The target is a DUF38 domain-containing protein from the nematode *Caenorhabditis nigoni*; the chain used here may be only one domain of it. The binder is an antibody Fv, a heavy-chain and a light-chain variable domain. Both are numbered sequentially along each chain as shown.

Target sequence: MDSRKLEELDFHGLQKVLDFSEISKMDQWKSAKTLQISNFVKNVPVESLIHFNLIKMELFEVSLEMILSLKEAFLRSPHMMNYEINYRKSDAEEHLVELFGEDFELESLWYFGIPGNLENVILFGFFSNFIVFERISRNMVPIGARIL

Starting design: VH: QVQLPESGPRLVKPSETLSLTCSVSGESITQSGRTWTWIRQHPGKGLEWIGNIINPRFSIYSPSLKTRLTISIDTSKNQFYLRLNSATAADTAVYYCARLSILESPSGEKTLGIDVWGQGTTVTVSS VL: DIVMTQSPLSLPVTPGEPASISCRSSQSVLDFKRRNVLDWYLQKPGQSPQLLIYLASNRASGVPDRFSGSGSGTYFTLKISRVEAEDVGVYYCMQNKLGYITFGQGTKVEIK

Backbone model:
């Protein structure tokens, strides 16, 4: 398989938790732009994810530390477009208002400004089994929403 | 008066896609402080949440249905949609579209509550 | 993820008597803003559901004062101080913590 041509990684039909430390070393992993995994994954360092444009994956746990690292990565890395992550456990819930203030209109959504960028913002959503980071046009920010 | 009529085929064959439309009348579907919702009720059973759409790009799905489920919105038509792939007899139910709106208590606390329900449409999945 | 369990599932009543329905959640429904995100709905025969109570204890517009809600965390109660014939139907509790909704199984209230 020529890893230079692979733009999408897709893992389906597995019944077990994948160990990320082995998969993330593959040439196919490092060269791909889109990741989709339908299995729960453990031991995921954020730095092994940030080369992807698009992610749909399932993690056993999403920590506050991971959320903050992903936020910083989105701010620095224009190629990161949409990361959708399902999870079973998170320690972040009780810290969100303290860190990000009130969510817009009770929707569990926050909007982050990108320094020096007038065209785009980062959308962050935190839900019971799901988080999302998305780079969106500033024109899509609802009237009255704060841009942080 | 906001109304949420549901429409779509009332009979769906097994393995086919169940598709429904909710037409929002009386306000813009893009009005802030609104979340648009699908809920169903199996024969003789209680209410089951299917999913929400928040922001035109953004849907949240019940875990039991997420692998088969798409909820989408067309703001130009003032409609939102339910697609449930690979239908089985277990999907036979009355389907409601509904609106979650901001409710405020006398003390100033706010929540999202379902304040408008469609009339419901029965979908039967059968050979 | 959060399972809501109602008791009783069937509640025959005599008009004029009080009625009480309980709802238990498998996890706290207190969200990160410390609100009990717990609502009660009534589905009268042949109708769509309607909102009765939100945030555990606040009556929705037009709901008679004979309906009251209480509780916190994982245990909630809906009370009807004097049941009227128009109160028959199926009562549901609902949680809406962090955008995921679950309903209780329903409690069917009917006249003896």
């Amino acid at each position: 398989m020529d890893s230079r041509k692979l733009e999408e990684l897709d893992f389906h039909g597995l019944q077990k938790v994948l160990d990320f430390s082995e998969i993330s070393k593959m040439d196919q992993w490092k060269s791909a732009k889109t990741l989709q995994i339908s299995n729960f994954v453990k031991n995921v360092p954020v730095e092994s994810l940030i080369h992807f444009n698009l992610i749909k994956m399932e993690l056993f746990e999403v920590s506050l530390e991971m959320i903050l690292s992903l936020k910083e990565a989105f701010l620095r890395s224009p190629h990161m477009m949409n990361y959708e992550i399902n999870y079973r456990k998170s320690d972040a819930e009780e810290h969100l208002v303290e860190l990000f203030g009130e969510d817009f209109e009770l929707e569990s959504l926050w909007y982050f400004g990108i320094p020096g960028n007038l065209e785009n913002v980062i959308l962050f959503g935190f839900f019971s089994n799901f988080i999302v980071f998305e780079r969106i046009s500033r024109n899509m920010v609802p009237i009255g929403a704060r841009i942080l | 008066q906001v109304q949420l009529p549901e429409s779509g085929p009332r009979l769906v064959k097994p393995s086919e896609t169940l598709s429904l439309t909710c037409s929002v009348s009386g306000e813009s579907i893009t009005q802030s402080g609104r979340t648009w919702t699908w809920i169903r009720q199996h024969p003789g059973k209680g209410l089951e949440w299917i999913g929400n759409i928040i922001n035109p790009r953004f849907s949240i799905y019940s875990p039991s249905l997420k692998t088969r489920l798409t909820i989408s919105i067309d703001t130009s038509k003032n409609q939102f949609y339910l697609r449930l792939n690979s239908a089985t007899a277990a999907d036979t139910a009355v389907y409601y579209c509904a609106r979650l709106s901001i409710l405020e208590s006398p003390s100033g606390e706010k929540t999202l509550g379902i304040d408008v329900w469609g009339q419901g449409t029965t979908v039967t999945v059968s050979s | 993820d959060i399972v809501m369990t109602q008791s009783p599932l069937s509640l025959p009543v005599t008009p004029g008597e009080p009625a009480s329905i309980s709802c238990r959640s498998s996890q706290s429904v207190l969200d990160f803003k410390r609100r009990n995100v717990l609502d009660w709905y009534l589905q009268k025969p042949g109708q769509s559901p309607q909102l009765l109570i939100y945030l555990a204890s606040n009556r929705a517009s037009g709901v008679p004062d004979r309906f009251s809600g209480s509780g916190s965390g994982t245990y909630f109660t809906l009370k009807i101080s004097r049941v009227e014939a128009e109160d028959v139907g199926v009562y549901y509790c609902m949680q809406n913590k962090l955008g995921y909704i679950t309903f209780g199984q329903g409690t069917k209230v009917e006249i003896k």

The site on the target combines two kinds of surface. One is acidic: Glu93 and Glu94 on a helix, then Glu102, Asp103, Glu105 and Glu107 in a loop that also contains Phe104 and Leu106. The other is greasy: strand residues Leu109, Leu123, Phe126, Phe130 and Val132, with Phe127 and Ser128 in a neighbouring loop. In the starting design, heavy-chain Ile54, Phe58 and Ile60 cover the greasy part, heavy-chain Arg57 pairs with the target's Glu134, and light-chain Lys33 and Lys97 face the acidic part.

Every structure here, and every change in binding, is a predictive model's estimate of the interface; nothing has been measured. Each trial alters the parent sequence, meaning the best-ranked design so far. Substitutions that rank better are carried forward; all others are dropped.

## Trial 1: light-chain Lys33Arg

Light-chain Lys33Arg ranks better than the parent sequence and is carried forward. Lys33, in CDR-L1, forms salt bridges with the target's Glu102 and Asp103. Arg33 keeps the one to Asp103 and adds contact with Leu106, while the backbone of neighbouring light-chain Phe32 gains a hydrogen bond to Glu93. Arginine probably suits this spot because it keeps the positive charge and brings a larger side chain to lie against Leu106.

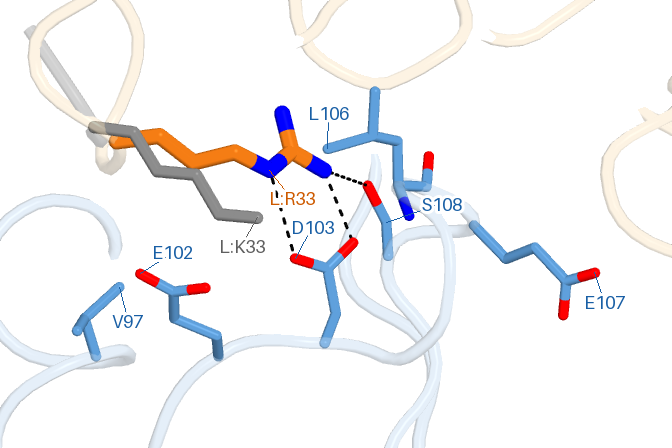
Light-chain Lys33Arg, with the old side chain in gray, the new one in orange and target residues including Asp103 and Leu106 in blue. In every panel, a dashed line is a polar contact in that particular model; the text follows the consensus of the predictions, so the two can differ.

## Trial 2: light-chain Arg33Val

With light-chain Arg33Val, computed binding goes down sharply, and the parent sequence keeps Arg33. The salt bridge to Asp103 and the contact with Leu106 both disappear; Val33 touches only the target's Val97. The Phe32 backbone hydrogen bond to Glu93 is lost as well. The likely reason is charge: valine has none to offer an acidic loop.

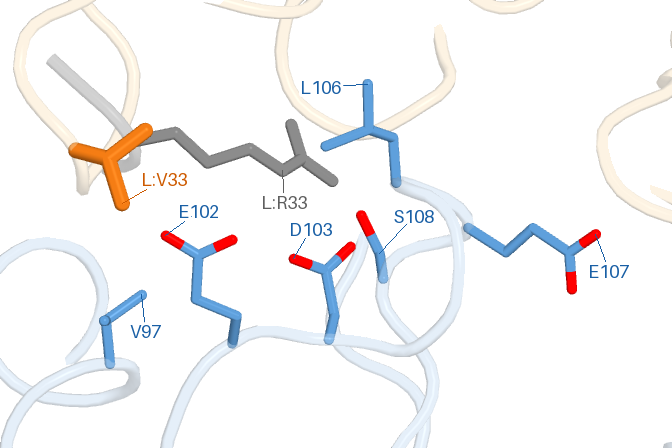
Light-chain Arg33Val near target residues Val97, Glu102, Asp103 and Leu106.

## Trial 3: heavy-chain Leu112Thr

Heavy-chain Leu112Thr leaves computed binding about level, so it is not adopted. Leu112, in CDR-H3, rests against the target's Leu106, and Thr112 does the same. Threonine is smaller and more polar, yet the model registers little difference, which suggests that this contact contributes modestly.

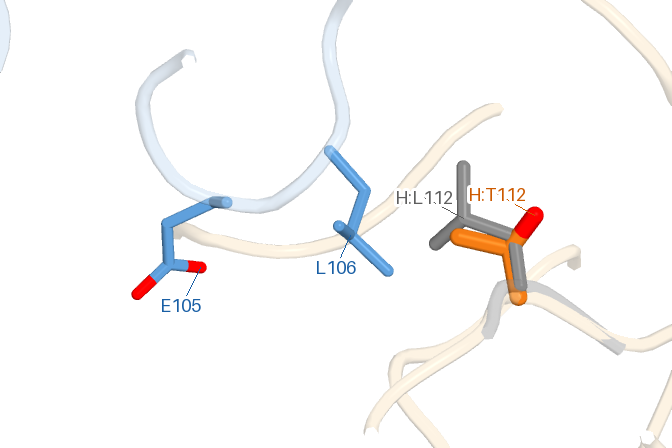
Heavy-chain Leu112Thr beside target residues Glu105 and Leu106.

## Trial 4: heavy-chain Ile54Leu + heavy-chain Leu112Phe + light-chain Phe32Tyr + light-chain Leu98Phe

Together, these four substitutions are predicted to weaken binding greatly, and the parent sequence stands. Heavy-chain Leu54 keeps Phe127 but loses Glu107, while Phe112 adds Glu107 to its contact with Leu106. Light-chain Tyr32 gains a hydrogen bond to Asp103, but the backbone bond from position 32 to Glu93 goes. Light-chain Phe98 touches the same target residues as Leu98 without its paired backbone hydrogen bond to Ser128. The bulkier ring at position 98 may disturb that pairing, but the trial cannot say which substitution does the harm.

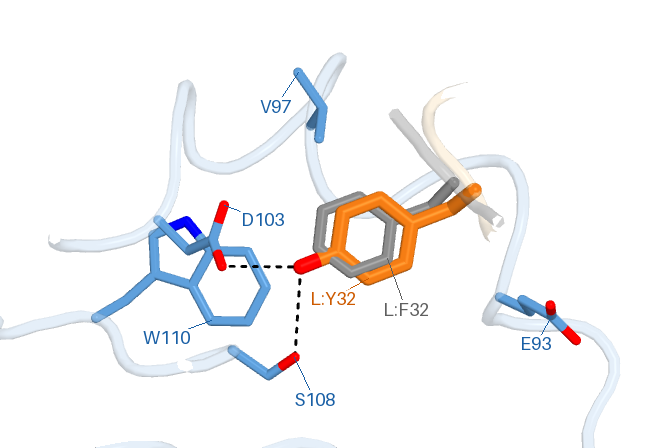
Light-chain Phe32Tyr, one of the four substitutions, near target residues Glu93, Val97, Asp103 and Trp110.

## Trial 5: heavy-chain Thr111Asp

Heavy-chain Thr111Asp ranks about the same as the parent sequence and is not carried forward. Both Thr111 and Asp111 sit at the rim of the interface, making only slight contact with the target's Leu106. A side chain so lightly engaged probably has little influence, even when it gains a negative charge.

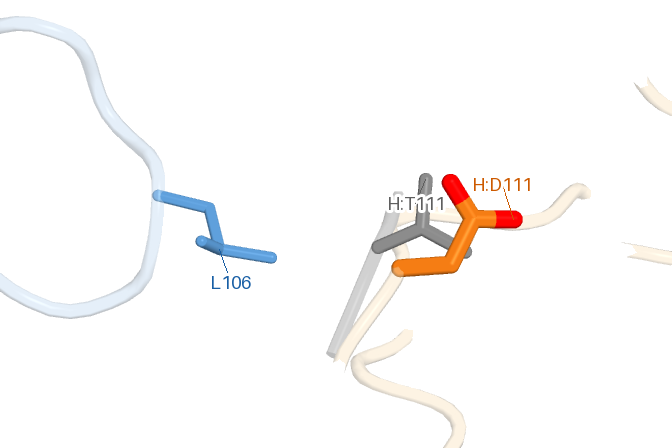
Heavy-chain Thr111Asp near target residue Leu106.

## Trial 6: light-chain Arg33Leu

Light-chain Arg33Leu ranks far worse, so Arg33 stays. Leu33 lies against the target's Glu102 but cannot form the salt bridge to Asp103, and the contact with Leu106 is gone. Phe32 beside it loses its backbone hydrogen bond to Glu93 and its contact with Trp110. A new hydrogen bond from heavy-chain Asn55 to Tyr111 does not make up the difference. As with valine, an uncharged, greasy side chain appears poorly matched to acidic neighbours.

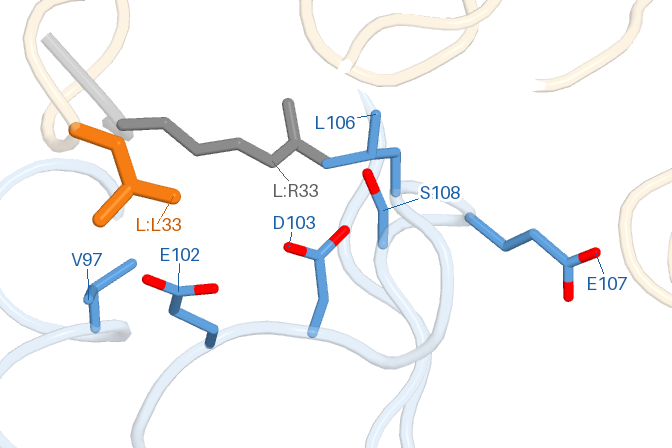
Light-chain Arg33Leu near target residues Glu102, Asp103 and Leu106.

## Trial 7: heavy-chain Ser32Arg + heavy-chain Gly33Arg + heavy-chain Phe58Trp + light-chain Phe32His

This combination is predicted to weaken binding, and none of it is kept. On paper it gains a good deal: heavy-chain Arg32 pairs with Glu107, Arg33 pairs with Glu105, Trp58 reaches Leu123, and light-chain His32 hydrogen-bonds to Asp103. Against that, the backbone hydrogen bonds from heavy-chain Gly33 to Glu105 and from light-chain Phe32 to Glu93 are lost, as is one from light-chain Lys97 to Ser128. Perhaps the added bulk costs more than the added charge returns, but the four effects cannot be separated.

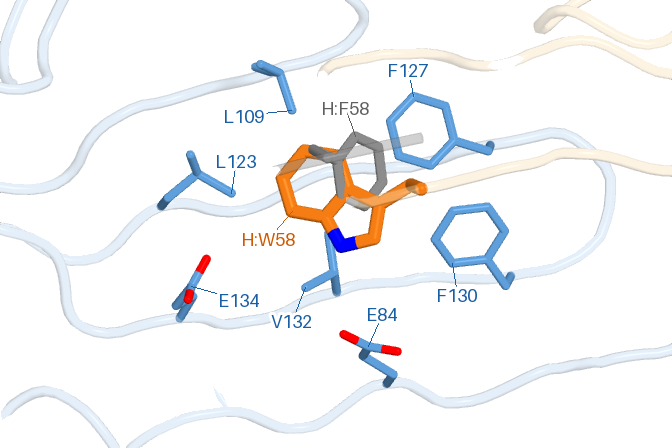
Heavy-chain Phe58Trp, one of the four substitutions, near target residues Leu109, Leu123, Phe127 and Val132.

## Trial 8: light-chain Asp31Asn

Light-chain Asp31Asn ranks worse than the parent sequence, which therefore keeps Asp31. Asp31 only grazes the target's Glu93, and Asn31 has no steady contact at all. The visible losses lie elsewhere: heavy-chain Ile54 and Phe58 both come away from Phe127, and the Phe32 backbone hydrogen bond to Glu93 goes. Removing a negative charge beside a glutamate might be expected to help, so the contacts do not explain why this change spreads as it does.

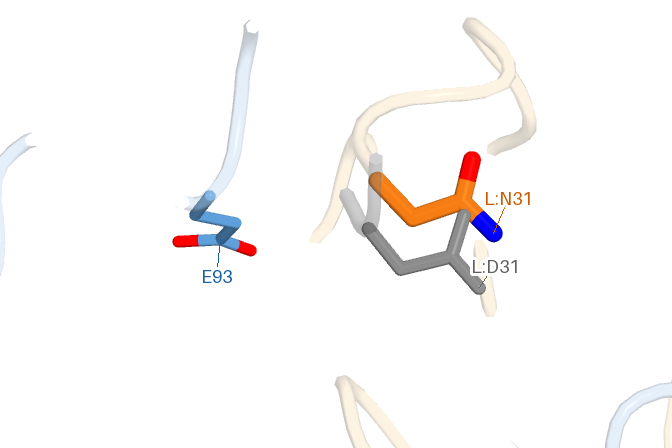
Light-chain Asp31Asn near target residue Glu93.

## Trial 9: light-chain Tyr100Gln

With light-chain Tyr100Gln, computed binding goes up, and Gln100 joins Arg33 in the parent sequence. Tyr100, in CDR-L3, lies against the target's Phe127 and Ser128; Gln100 gives up Phe127 and hydrogen-bonds to Ser128. Across the interface, the heavy-chain Gly33 backbone and Asn55 each gain a hydrogen bond to Glu107, although the light-chain Lys97 backbone loses its bond to Ser128. A polar side chain plausibly suits a serine better than a large aromatic ring does.

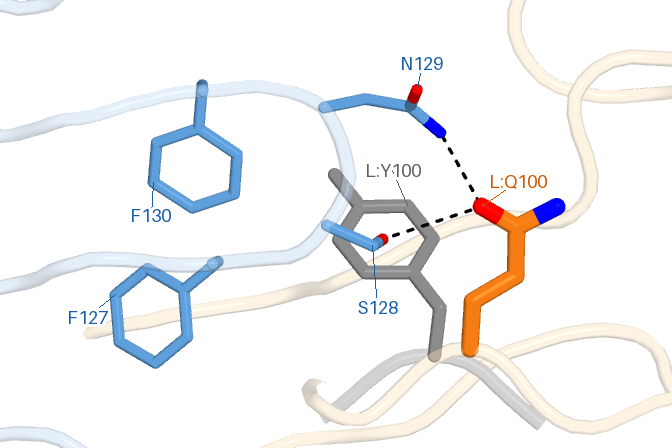
Light-chain Tyr100Gln near target residues Phe127, Ser128 and Asn129.

## Trial 10: heavy-chain Gly33Lys

Heavy-chain Gly33Lys is predicted to weaken binding and is dropped. The backbone of Gly33, in CDR-H1, hydrogen-bonds to the target's Glu105 and Glu107. Lys33 loses both bonds and merely rests against Glu105, with no salt bridge formed. Heavy-chain Asn55 also loses Glu107, and Phe58 loses Phe127. Glycine's lack of a side chain probably lets the backbone come close to the loop, an advantage that a long lysine removes despite its favourable charge.

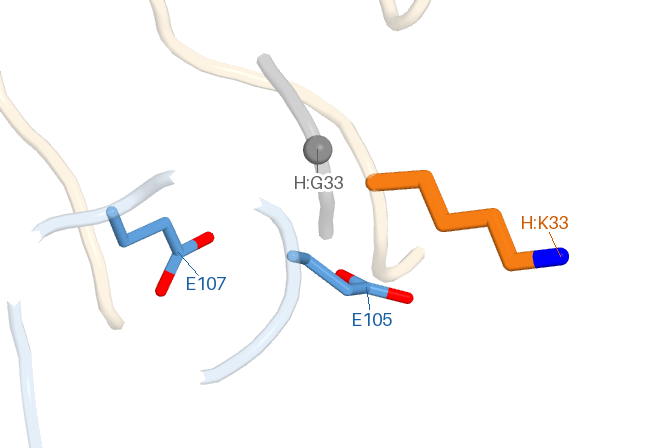
Heavy-chain Gly33Lys near target residues Glu105 and Glu107.

## Trial 11: heavy-chain Gly33Leu + heavy-chain Lys110Glu + heavy-chain Thr111Asn + light-chain Phe32Asn

These four substitutions together rank far worse, and the parent sequence is unchanged. Heavy-chain Leu33 keeps the backbone hydrogen bond to Glu105 but not the one to Glu107. Glu110 and Asn111 stay at the edge of Leu106, as their predecessors do. Light-chain Asn32 only brushes Glu93 and Val97, where Phe32 also covers Asp103 and Trp110. Lost contact at both positions 33 and 32 may contribute, but the blame cannot be divided.

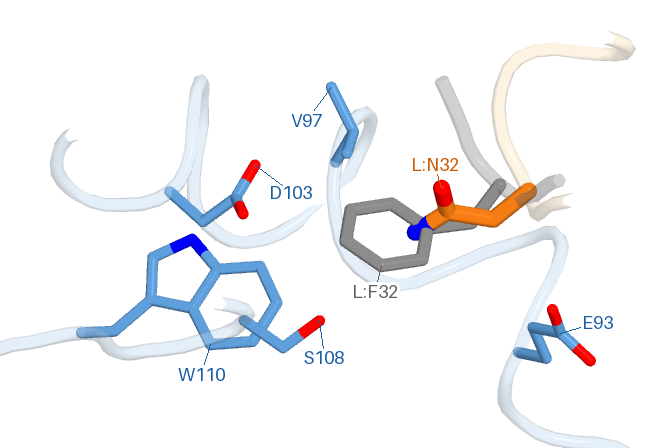
Light-chain Phe32Asn, one of the four substitutions, near target residues Glu93, Val97, Asp103 and Trp110.

## Trial 12: light-chain Lys97Arg

Light-chain Lys97Arg ranks level with the parent sequence and is not adopted. Lys97, in CDR-L3, forms a salt bridge with the target's Glu93, and so does Arg97. The heavy-chain Gly33 backbone and Asn55 lose their hydrogen bonds to Glu107, with no clear cost. Either positive side chain seems able to answer Glu93.

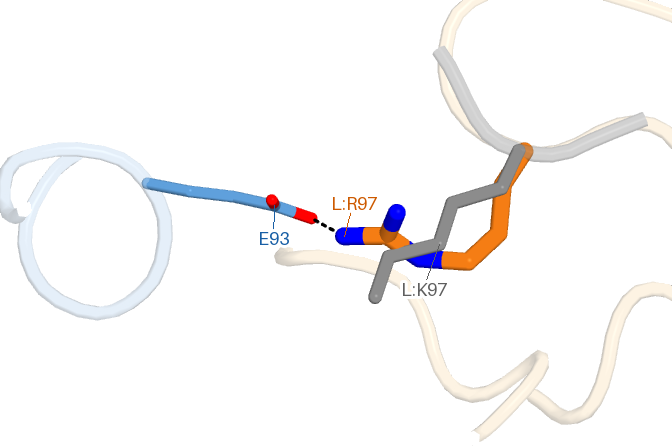
Light-chain Lys97Arg near target residue Glu93.

## Trial 13: light-chain Asp31Lys

Light-chain Asp31Lys leaves computed binding essentially unchanged, and Asp31 remains. Lys31 makes striking new contacts: a salt bridge with the target's Asp103 and hydrogen bonds to Ser108 and the backbone of Leu106. The antibody's predicted placement also shifts, however, and the heavy chain loses its hydrogen bonds to Glu107 and the contact between Ile54 and Phe127. Gains and losses probably offset each other.

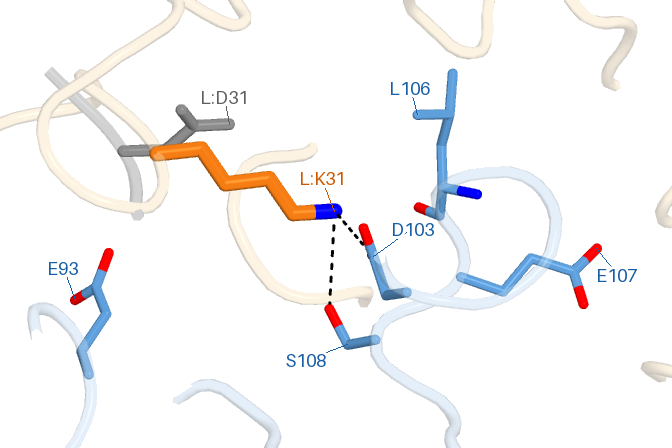
Light-chain Asp31Lys near target residues Glu93, Asp103, Leu106 and Ser108.

## Trial 14: heavy-chain Ser32Asn

Heavy-chain Ser32Asn makes no clear difference to the ranking, so Ser32 stays. Ser32 hydrogen-bonds to the target's Glu105, whereas Asn32 only skims Glu105 and Ile143. Heavy-chain Gly33 and Asn55 lose their bonds to Glu107, and Ile54 loses Phe127. Why these losses carry so little predicted penalty is not evident from the contacts.

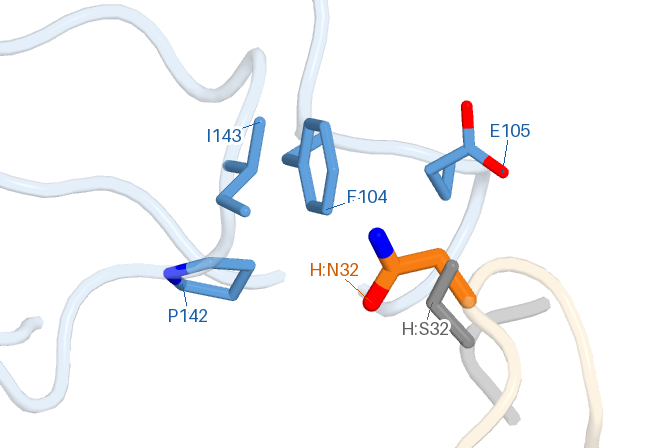
Heavy-chain Ser32Asn near target residues Phe104, Glu105 and Ile143.

## Trial 15: heavy-chain Pro56Asn + heavy-chain Ile60Leu + heavy-chain Ile102Lys + light-chain Phe32Gly

Combined, these four substitutions rank better than the parent sequence, and all are carried forward. Heavy-chain position 56 has no steady target contact before or after, and Leu60 covers Phe127 and Phe130 just as Ile60 does. Lys102 exchanges a greasy contact with Glu105 for a salt bridge, still touching Leu106. Light-chain Gly32 gives up the contacts of the phenylalanine ring but makes a backbone hydrogen bond to Glu93. The new charge opposite Glu105 is a plausible contributor, though no substitution is tested alone.

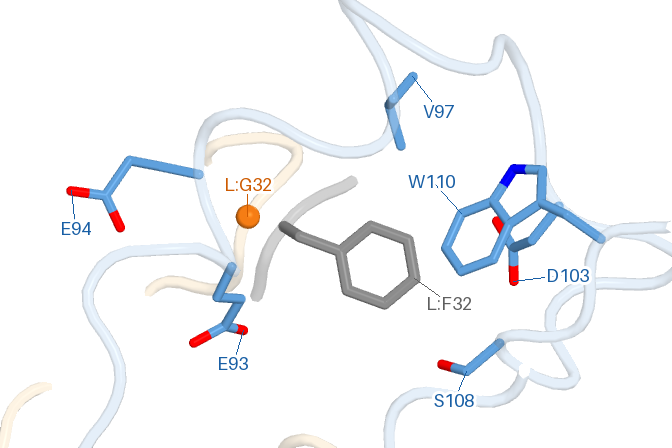
Light-chain Phe32Gly, one of the four substitutions, near target residues Glu93, Val97, Asp103 and Trp110.

## The best design

The overall best is the design from Trial 15, which also carries light-chain Arg33 and Gln100. It ranks far better than the starting design, and its interface is predicted with confidence.

Final design: VH: QVQLPESGPRLVKPSETLSLTCSVSGESITQSGRTWTWIRQHPGKGLEWIGNIINNRFSLYSPSLKTRLTISIDTSKNQFYLRLNSATAADTAVYYCARLSKLESPSGEKTLGIDVWGQGTTVTVSS VL: DIVMTQSPLSLPVTPGEPASISCRSSQSVLDGRRRNVLDWYLQKPGQSPQLLIYLASNRASGVPDRFSGSGSGTYFTLKISRVEAEDVGVYYCMQNKLGQITFGQGTKVEIK

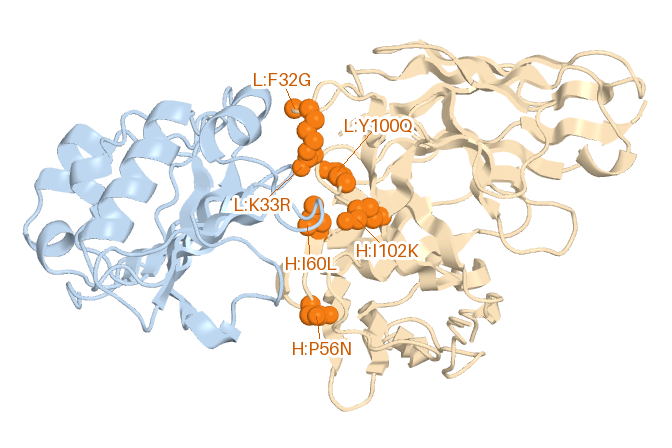
The whole final complex, target in pale blue and binder in pale orange, with the side chains that differ from the start as orange spheres.

## What this target wants from a binder

The predictions favor positive charge placed precisely against the acidic surface. Light-chain position 33 is the clearest case: arginine ranks above lysine, and valine and leucine fall far behind. At light-chain 97, lysine and arginine serve equally well against Glu93. Heavy-chain Lys102 fits the same pattern opposite Glu105, though its support comes only from a combination.

Charge alone is not enough. Heavy-chain position 33 favors glycine, whose backbone bonds to the glutamate loop: lysine ranks worse by itself, and arginine and leucine appear only in combinations that lose ground. Light-chain Asp31 gains nothing overall from becoming lysine and ranks worse as asparagine.

The greasy strands call for hydrophobic side chains from heavy-chain positions 54, 58 and 60, and light-chain Leu98 adds a paired backbone bond to Ser128. Larger rings at 58 and 98 appear only in losing combinations, so caution is reasonable but unproven. At light-chain 100, polar glutamine is favored over tyrosine. Light-chain 32 accepts glycine within a successful combination, while tyrosine, histidine and asparagine occur only in unsuccessful ones; its own preference remains open. Heavy-chain positions 32, 111 and 112 each tolerate a single change with little predicted effect, so they offer less leverage. Whether any of these designs truly binds remains unknown.